# Nanobody mutations at the carrier serine of an acyl carrier protein

A serine at the start of a helix marked the site on this target, an acyl carrier protein from Bacteroidota. In this family, that serine carries the phosphopantetheine arm that holds acyl chains. All structures and binding outcomes below were computed, and none was checked by experiment.

Target sequence: MNEEKLIEIVIEILKNAKKQIPANISMNMDLRNDLGLDSFNLAEMTVRIEDITGIDVFEAGVISTLQDAINRLK

Starting nanobody: QVQLVESGGGSVQAGGSLRLSCAASGNTISTYAVGWFRQAPGKEREGVAALRPSDGRTYYADSVKGRFTVSLDNAKNTVYLQMNSLKPEDTALYYCAAMGAFQPSGALNPIFYDYWGQGTQVTVSA

The predicted pose of the binder on its target:
Amino acid sequence: MNEEKLIEIVIEILKNAKKQIPANISMNMDLRNDLGLDSFNLAEMTVRIEDITGIDVFEAGVISTLQDAINRLK
Amino acid sequence: QVQLVESGGGSVQAGGSLRLSCAASGNTISTYAVGWFRQAPGKEREGVAALRPSDGRTYYADSVKGRFTVSLDNAKNTVYLQMNSLKPEDTALYYCAAMGAFQPSGALNPIFYDYWGQGTQVTVSA
Repeated sequence: MNEEKLIEIVIEILKNAKKQIPANISMNMDLRNDLGLDSFNLAEMTVRIEDITGIDVFEAGVISTLQDAINRLK
Repeated sequence: QVQLVESGGGSVQAGGSLRLSCAASGNTISTYAVGWFRQAPGKEREGVAALRPSDGRTYYADSVKGRFTVSLDNAKNTVYLQMNSLKPEDTALYYCAAMGAFQPSGALNPIFYDYWGQGTQVTVSA
């Protein structure tokens, strides 16, 4: 999983939730405060990432940004 | 949507006890997972304890295990944090928070909590 795929997942989640999609998503954006992901959105993100990678990026520690999430997926 | 108000904070000497309350309004608190978090000056907010009312499962940070107990009073729509054997390092602003979509691996992770109270101060003197 790379940055582009992770951004695509976030965009699809926001679109399905009928939320605003930021014009330029950057990896330093905060998952809650910048991207607007609530607990239901984060649950979906967890499932989608785990389906592709086998990794639950939230299991090992606190993450806040897309960059934090991608760092867990090396 | 749920509104959360913490109370019960104050000053105590080390070894003392306090009970914090998290009163919920606008919705039934038992439909959420509820967590207690704390933030000391200059430190990041950290998870302390959490409760899943649907099955009564509890989660505790290692630093508070055996000293703190989280519980629920459904009739009062209130979650409690009983804090015993308090230490100066427990000094912090304590928040309660509610998570709509429970994630077990995130029970003590603030990113999963949708609703937050304003906090209540706990000060433990040596």

Numbering is sequential along each chain and follows no antibody scheme. The starting nanobody met target Ser39 and its surroundings through CDR3, the loop where every mutation fell. Each variant was made from the incumbent, the best design up to that point, and compared with it.

## Phe112→Gln

With Phe112→Gln, computed binding went down. The binder's phenylalanine had rested against target Leu42 and Phe58, whereas the glutamine variant could not be placed reliably. A polar amide was probably a poor substitute for a ring on this hydrophobic patch. The starting design remained the incumbent.

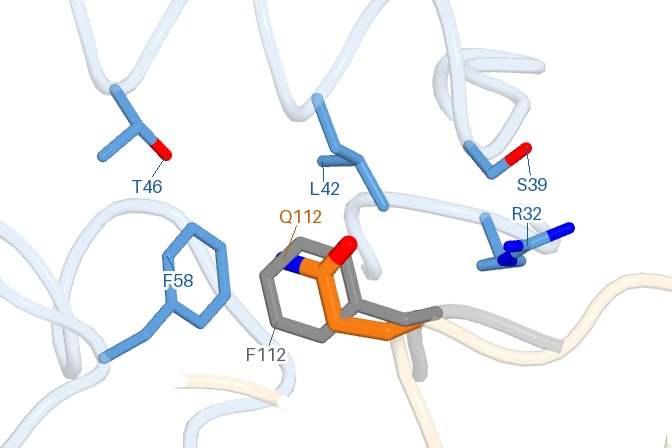
Binder Phe112→Gln, with the old side chain gray, the new one orange, and target residues including Leu42 and Phe58 blue. Throughout, dashed lines are the polar contacts of just the one model drawn; some don't hold up in repeat predictions, and the text doesn't count them.

## Ile111→Ser/Phe112→Met

Ile111→Ser/Phe112→Met came out behind in the prediction and was dropped. Binder Ile111 had touched target Leu31, Arg32, Leu42, Phe58 and Ser64, sharing the hydrophobic patch with Phe112. The variant had no dependable pose. Lost nonpolar packing was a plausible cause, but neither mutation could be blamed alone.

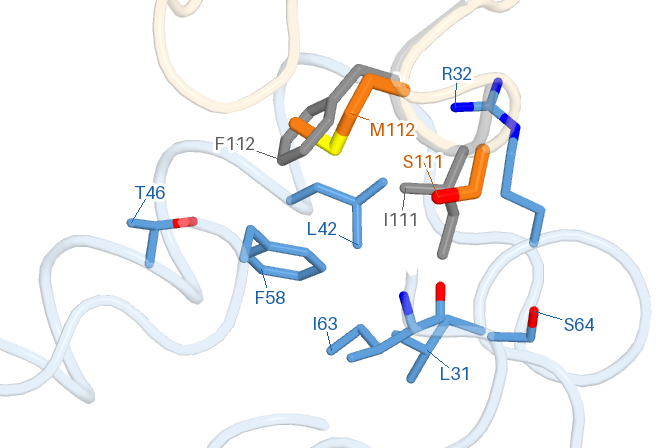
Ile111→Ser/Phe112→Met laid onto the earlier design's pose, near target Arg32, Leu42 and Phe58.

## Asn109→Met/Asp114→Gln

The Asn109→Met/Asp114→Gln variant was predicted to bind worse and was set aside. Binder Asn109 had lain against target Val62, while Asp114 had formed a salt bridge with target Arg32 and hydrogen-bonded to the backbone and side chain of Ser39. The new binding geometry was uncertain. Removing the charge may have hurt, although the methionine could also have contributed.

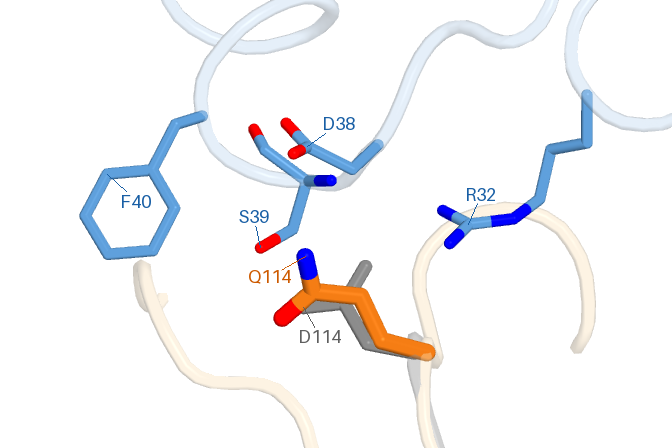
Asp114→Gln laid onto the earlier design's pose, beside target Arg32, Asp38 and Ser39.

## Met99→Ser

Computed binding went up with Met99→Ser, and this variant became the incumbent. Both side chains only grazed target Ser39, and elsewhere binder Asn109 lost its packing against target Val62. These contacts did not explain the gain.

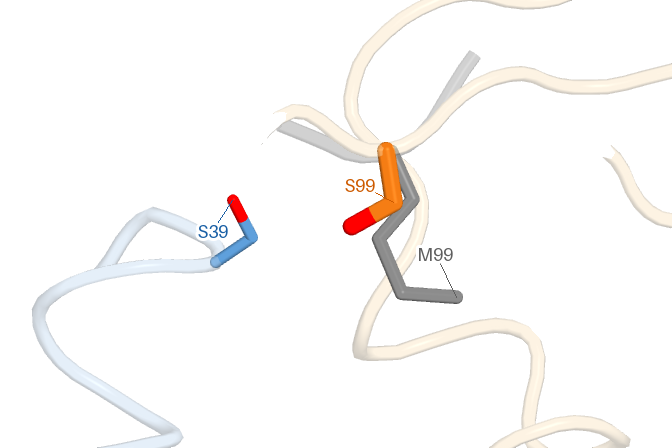
Met99→Ser beside target Ser39.

## Asn109→Arg/Phe112→Tyr

Asn109→Arg/Phe112→Tyr came out far behind in the prediction and was discarded. In the incumbent, Asn109 hydrogen-bonded to the backbone of target Gly61, and Phe112 sat on target Leu42 and Phe58. No trustworthy complex emerged for the variant. A long, charged arginine or a hydroxyl pushed into the hydrophobic patch could each have been responsible.

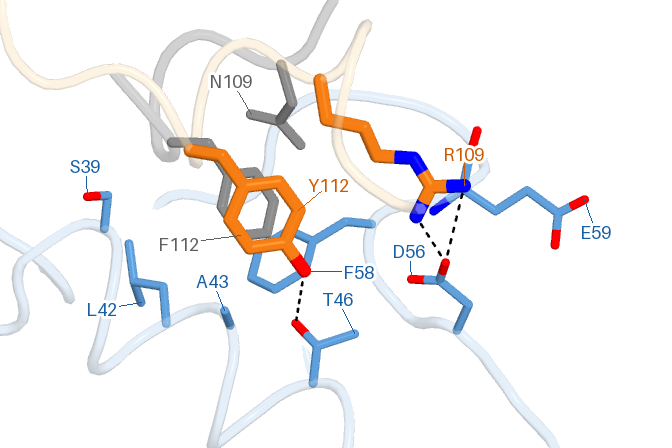
Asn109→Arg/Phe112→Tyr among target Leu42, Ala43, Asp56, Phe58 and Glu59.

## Gly106→Ala

Gly106→Ala was predicted to bind better and was carried forward. Glycine had made no lasting target contact, but the alanine methyl reached target Phe58. Binder Ser99 gained a hydrogen bond to target Ser39, and binder Phe112 gained contact with target Ala43. Binder Asn109 traded its bond to target Gly61 for packing on Val62, which binder Pro110 stopped touching. The methyl may have both covered nonpolar surface and resettled the loop.

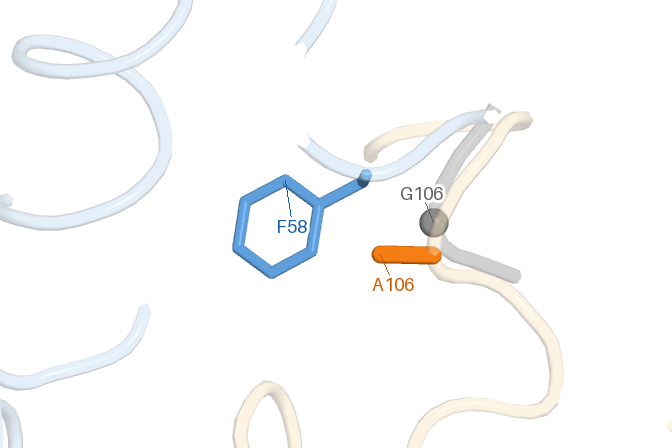
Gly106→Ala beside target Phe58.

## Pro110→Ser

Pro110→Ser left computed binding about level, so the incumbent kept its proline. Neither residue held a steady contact with the target, which suggested that the interface depended little on the proline ring.

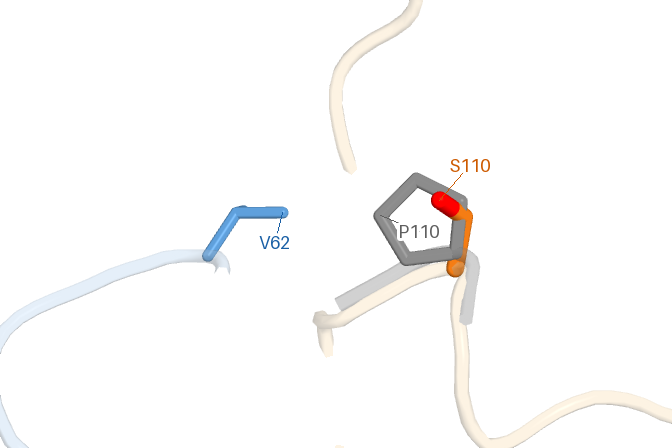
Pro110→Ser near target Val62.

## Asp114→Glu

Asp114→Glu sent computed binding sharply down and was not kept. The aspartate had linked target Arg32 and Ser39, and with glutamate the nanobody had no well-defined placement. Because the charge was preserved, the likely problem was reach: an extra methylene could have carried the carboxylate past the spot where it met both partners.

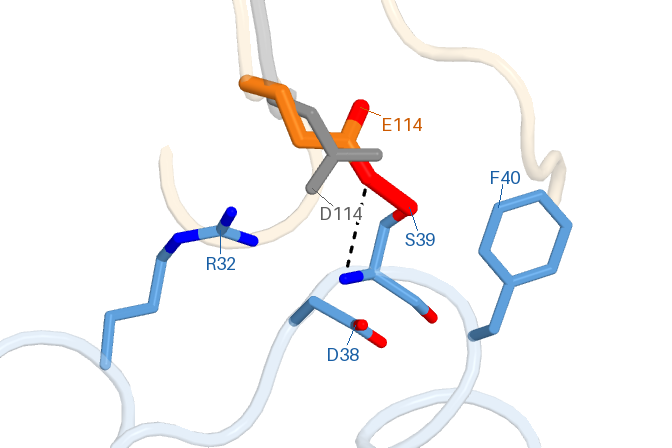
Asp114→Glu with target Arg32, Asp38, Ser39 and Phe40.

## Asp114→Leu

With Asp114→Leu, the nanobody was predicted to bind far worse, and the aspartate stayed. Leucine branches much as aspartate does, but its side chain could supply neither the salt bridge to target Arg32 nor hydrogen bonds to Ser39. Its pose was unreliable. Together with the glutamate result, this suggested that both chemistry and length mattered here.

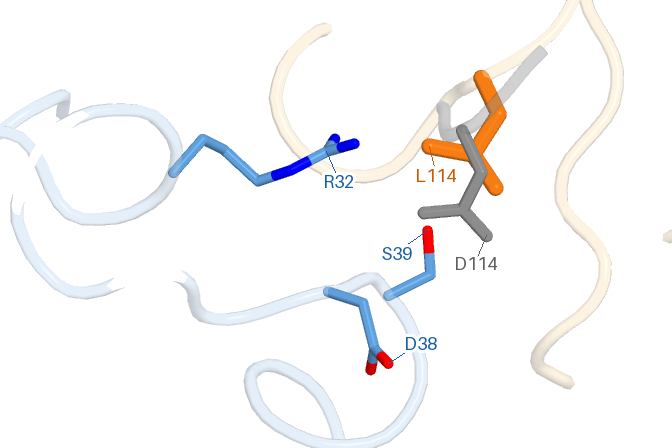
Asp114→Leu with target Arg32, Asp38 and Ser39.

## Ser99→His

Ser99→His finished far behind in the prediction, leaving the incumbent unchanged. The binder's serine had by now been hydrogen-bonding to target Ser39, and the histidine variant lacked a convincing pose. A rigid ring may have fitted badly in a space that had accepted both flexible methionine and small serine.

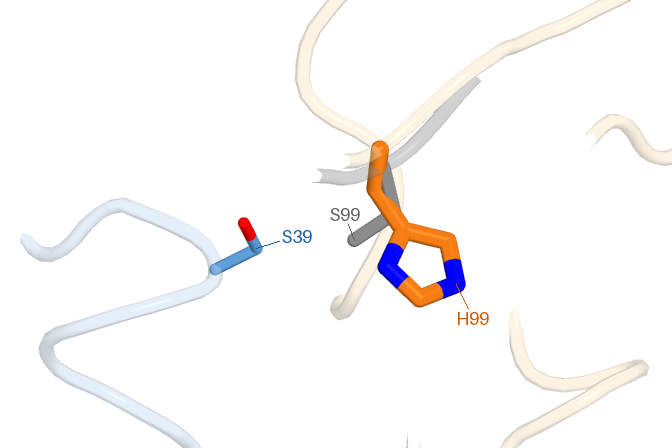
Ser99→His beside target Ser39.

## Ile111→Thr

Ile111→Thr came out ahead in the prediction and gave the next incumbent. Threonine kept the isoleucine's backbone hydrogen bond and packing with target Arg32. It gave up target Leu31 and Phe58, but settled against Ile63 and hydrogen-bonded to that residue's backbone. A similarly branched side chain bearing a hydroxyl apparently suited this target loop, where the main chain offered a polar partner.

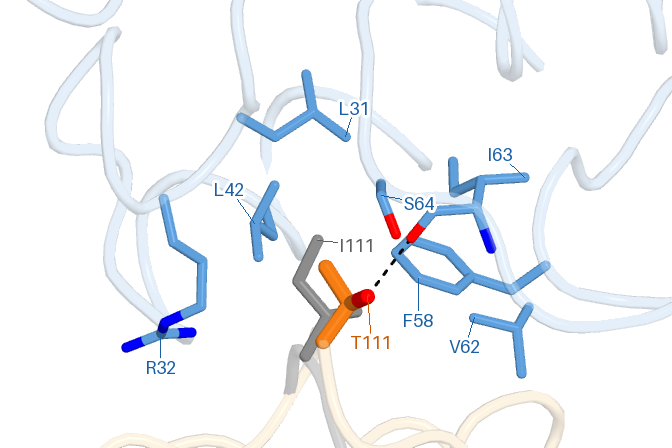
Ile111→Thr among target Leu31, Arg32, Phe58 and Ile63.

## Ala101→Tyr

Computed binding went down steeply with Ala101→Tyr, which was dropped. Tyrosine retained the alanine's backbone hydrogen bond to target Ser39 and its packing on Ser39 and Phe40, and it also reached Ala43. However, binder Ala106 and Asn109 both lost contact with target Phe58. The bulky ring probably shifted the loop, costing more elsewhere than it added locally.

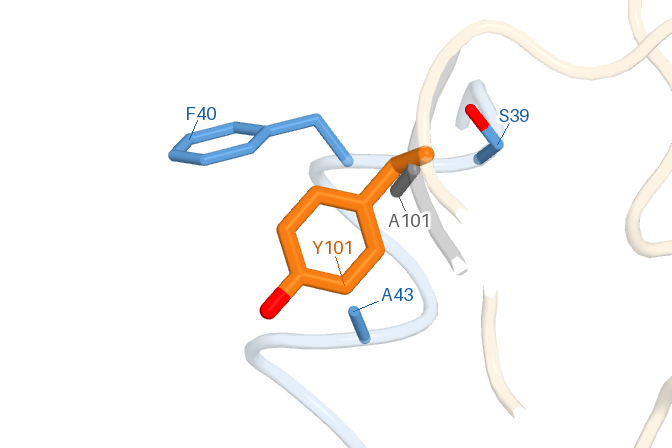
Ala101→Tyr with target Ser39, Phe40 and Ala43.

## Gln103→Leu/Tyr113→His

The Gln103→Leu/Tyr113→His variant was predicted to bind better, and both mutations were carried forward. At binder position 103, a hydrogen bond to target Asp56 gave way to leucine packing on target Thr46 and Phe58. Binder residue 113 only brushed target Arg32 before and after, while binder Ser99 lost its hydrogen bond to target Ser39. The added nonpolar contact was a plausible explanation, but neither mutation was tested alone.

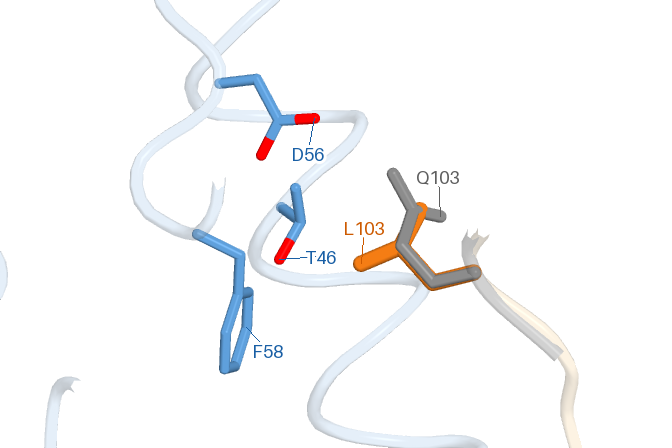
Gln103→Leu with target Thr46, Asp56 and Phe58.

## Gly100→Ser

Gly100→Ser made little difference to predicted binding and was not adopted. The backbone hydrogen bond to target Ser39 survived, and the new side chain touched target Phe40. There seemed to be room for a small side chain, though its extra contact brought no clear benefit.

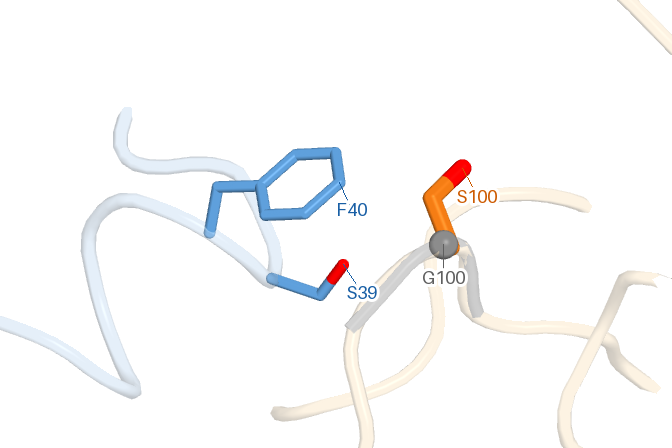
Gly100→Ser beside target Ser39 and Phe40.

## Ala101→Thr/Thr111→Trp

Ala101→Thr/Thr111→Trp was predicted to bind much worse, so the incumbent stood. Binder Ala101 had nestled against target Ser39 and Phe40, and binder Thr111 had hydrogen-bonded to target Arg32 and Ile63. The variant could not be positioned with confidence. Both mutations added bulk, and tryptophan also removed the hydroxyl at 111, so crowding or a lost bond could have been at fault.

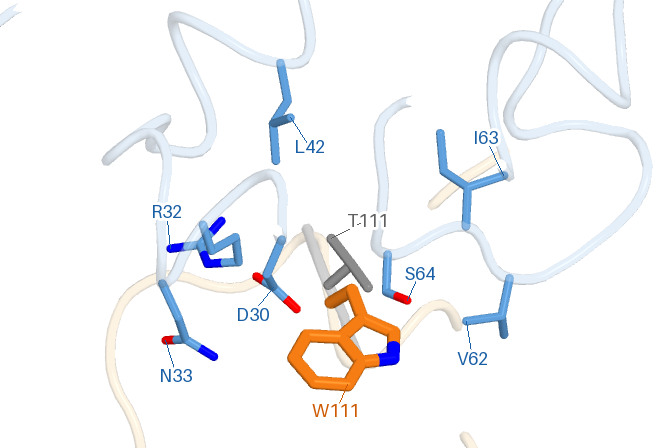
Thr111→Trp among target Arg32, Leu42, Val62, Ile63 and Ser64.

## Ala106→Gln

Ala106→Gln came out far behind in the prediction, and alanine was retained. Glutamine still touched target Phe58, but binder Leu103, Ser105 and Asn109 all lost contact with that ring. Binder Ser99 regained its bond to target Ser39 and Leu103 picked up target Ala43, without making up the difference. The longer side chain probably held its neighbors away from Phe58.

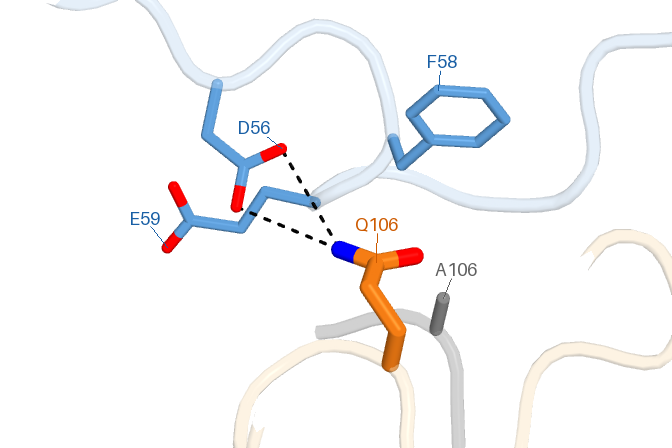
Ala106→Gln with target Asp56, Phe58 and Glu59.

## Met99→Ser/Gln103→Leu/Gly106→Ala/Ile111→Thr/Tyr113→His

The best design overall combined these five mutations. It was predicted to bind far better than the starting nanobody, and its interface was modelled with confidence.

Final sequence: QVQLVESGGGSVQAGGSLRLSCAASGNTISTYAVGWFRQAPGKEREGVAALRPSDGRTYYADSVKGRFTVSLDNAKNTVYLQMNSLKPEDTALYYCAASGAFLPSAALNPTFHDYWGQGTQVTVSA

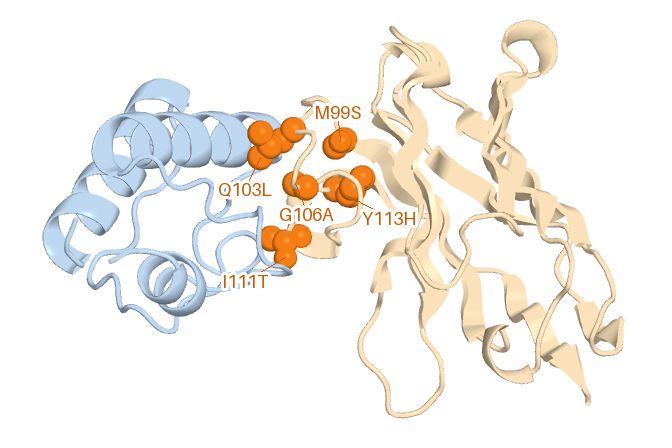
The whole final complex, with the target pale blue, the binder pale orange, and side chains that differ from the start as orange spheres.

## What the predictions favored

Around target Ser39, the predictions favored a close polar fit. Binder Asp114 joined Ser39 to target Arg32, and neither glutamate nor leucine could replace it. The binder backbone at 100 and 101 also hydrogen-bonded to Ser39. Small residues did best nearby, with serine at 99, glycine or serine at 100, and alanine at 101.

Around target Phe58, they favored compact, mostly nonpolar packing. Binder Phe112 covered that ring along with target Leu42 and Ala43, helped by binder Ala106 and by Leu103, which arrived together with His113. Polar binder residues lined the edge: Ser105 bonded to target Asp56, Asn109 to the backbone of target Gly61, and Thr111 to target Arg32 and the backbone of Ile63.

The predictions argued against replacing Asp114, putting a polar amide at 112, introducing rings at 99 or 101, and lengthening 106 to glutamine. Above all, they favored side chains small enough to let the rest of CDR3 stay seated on target Ser39 and Phe58.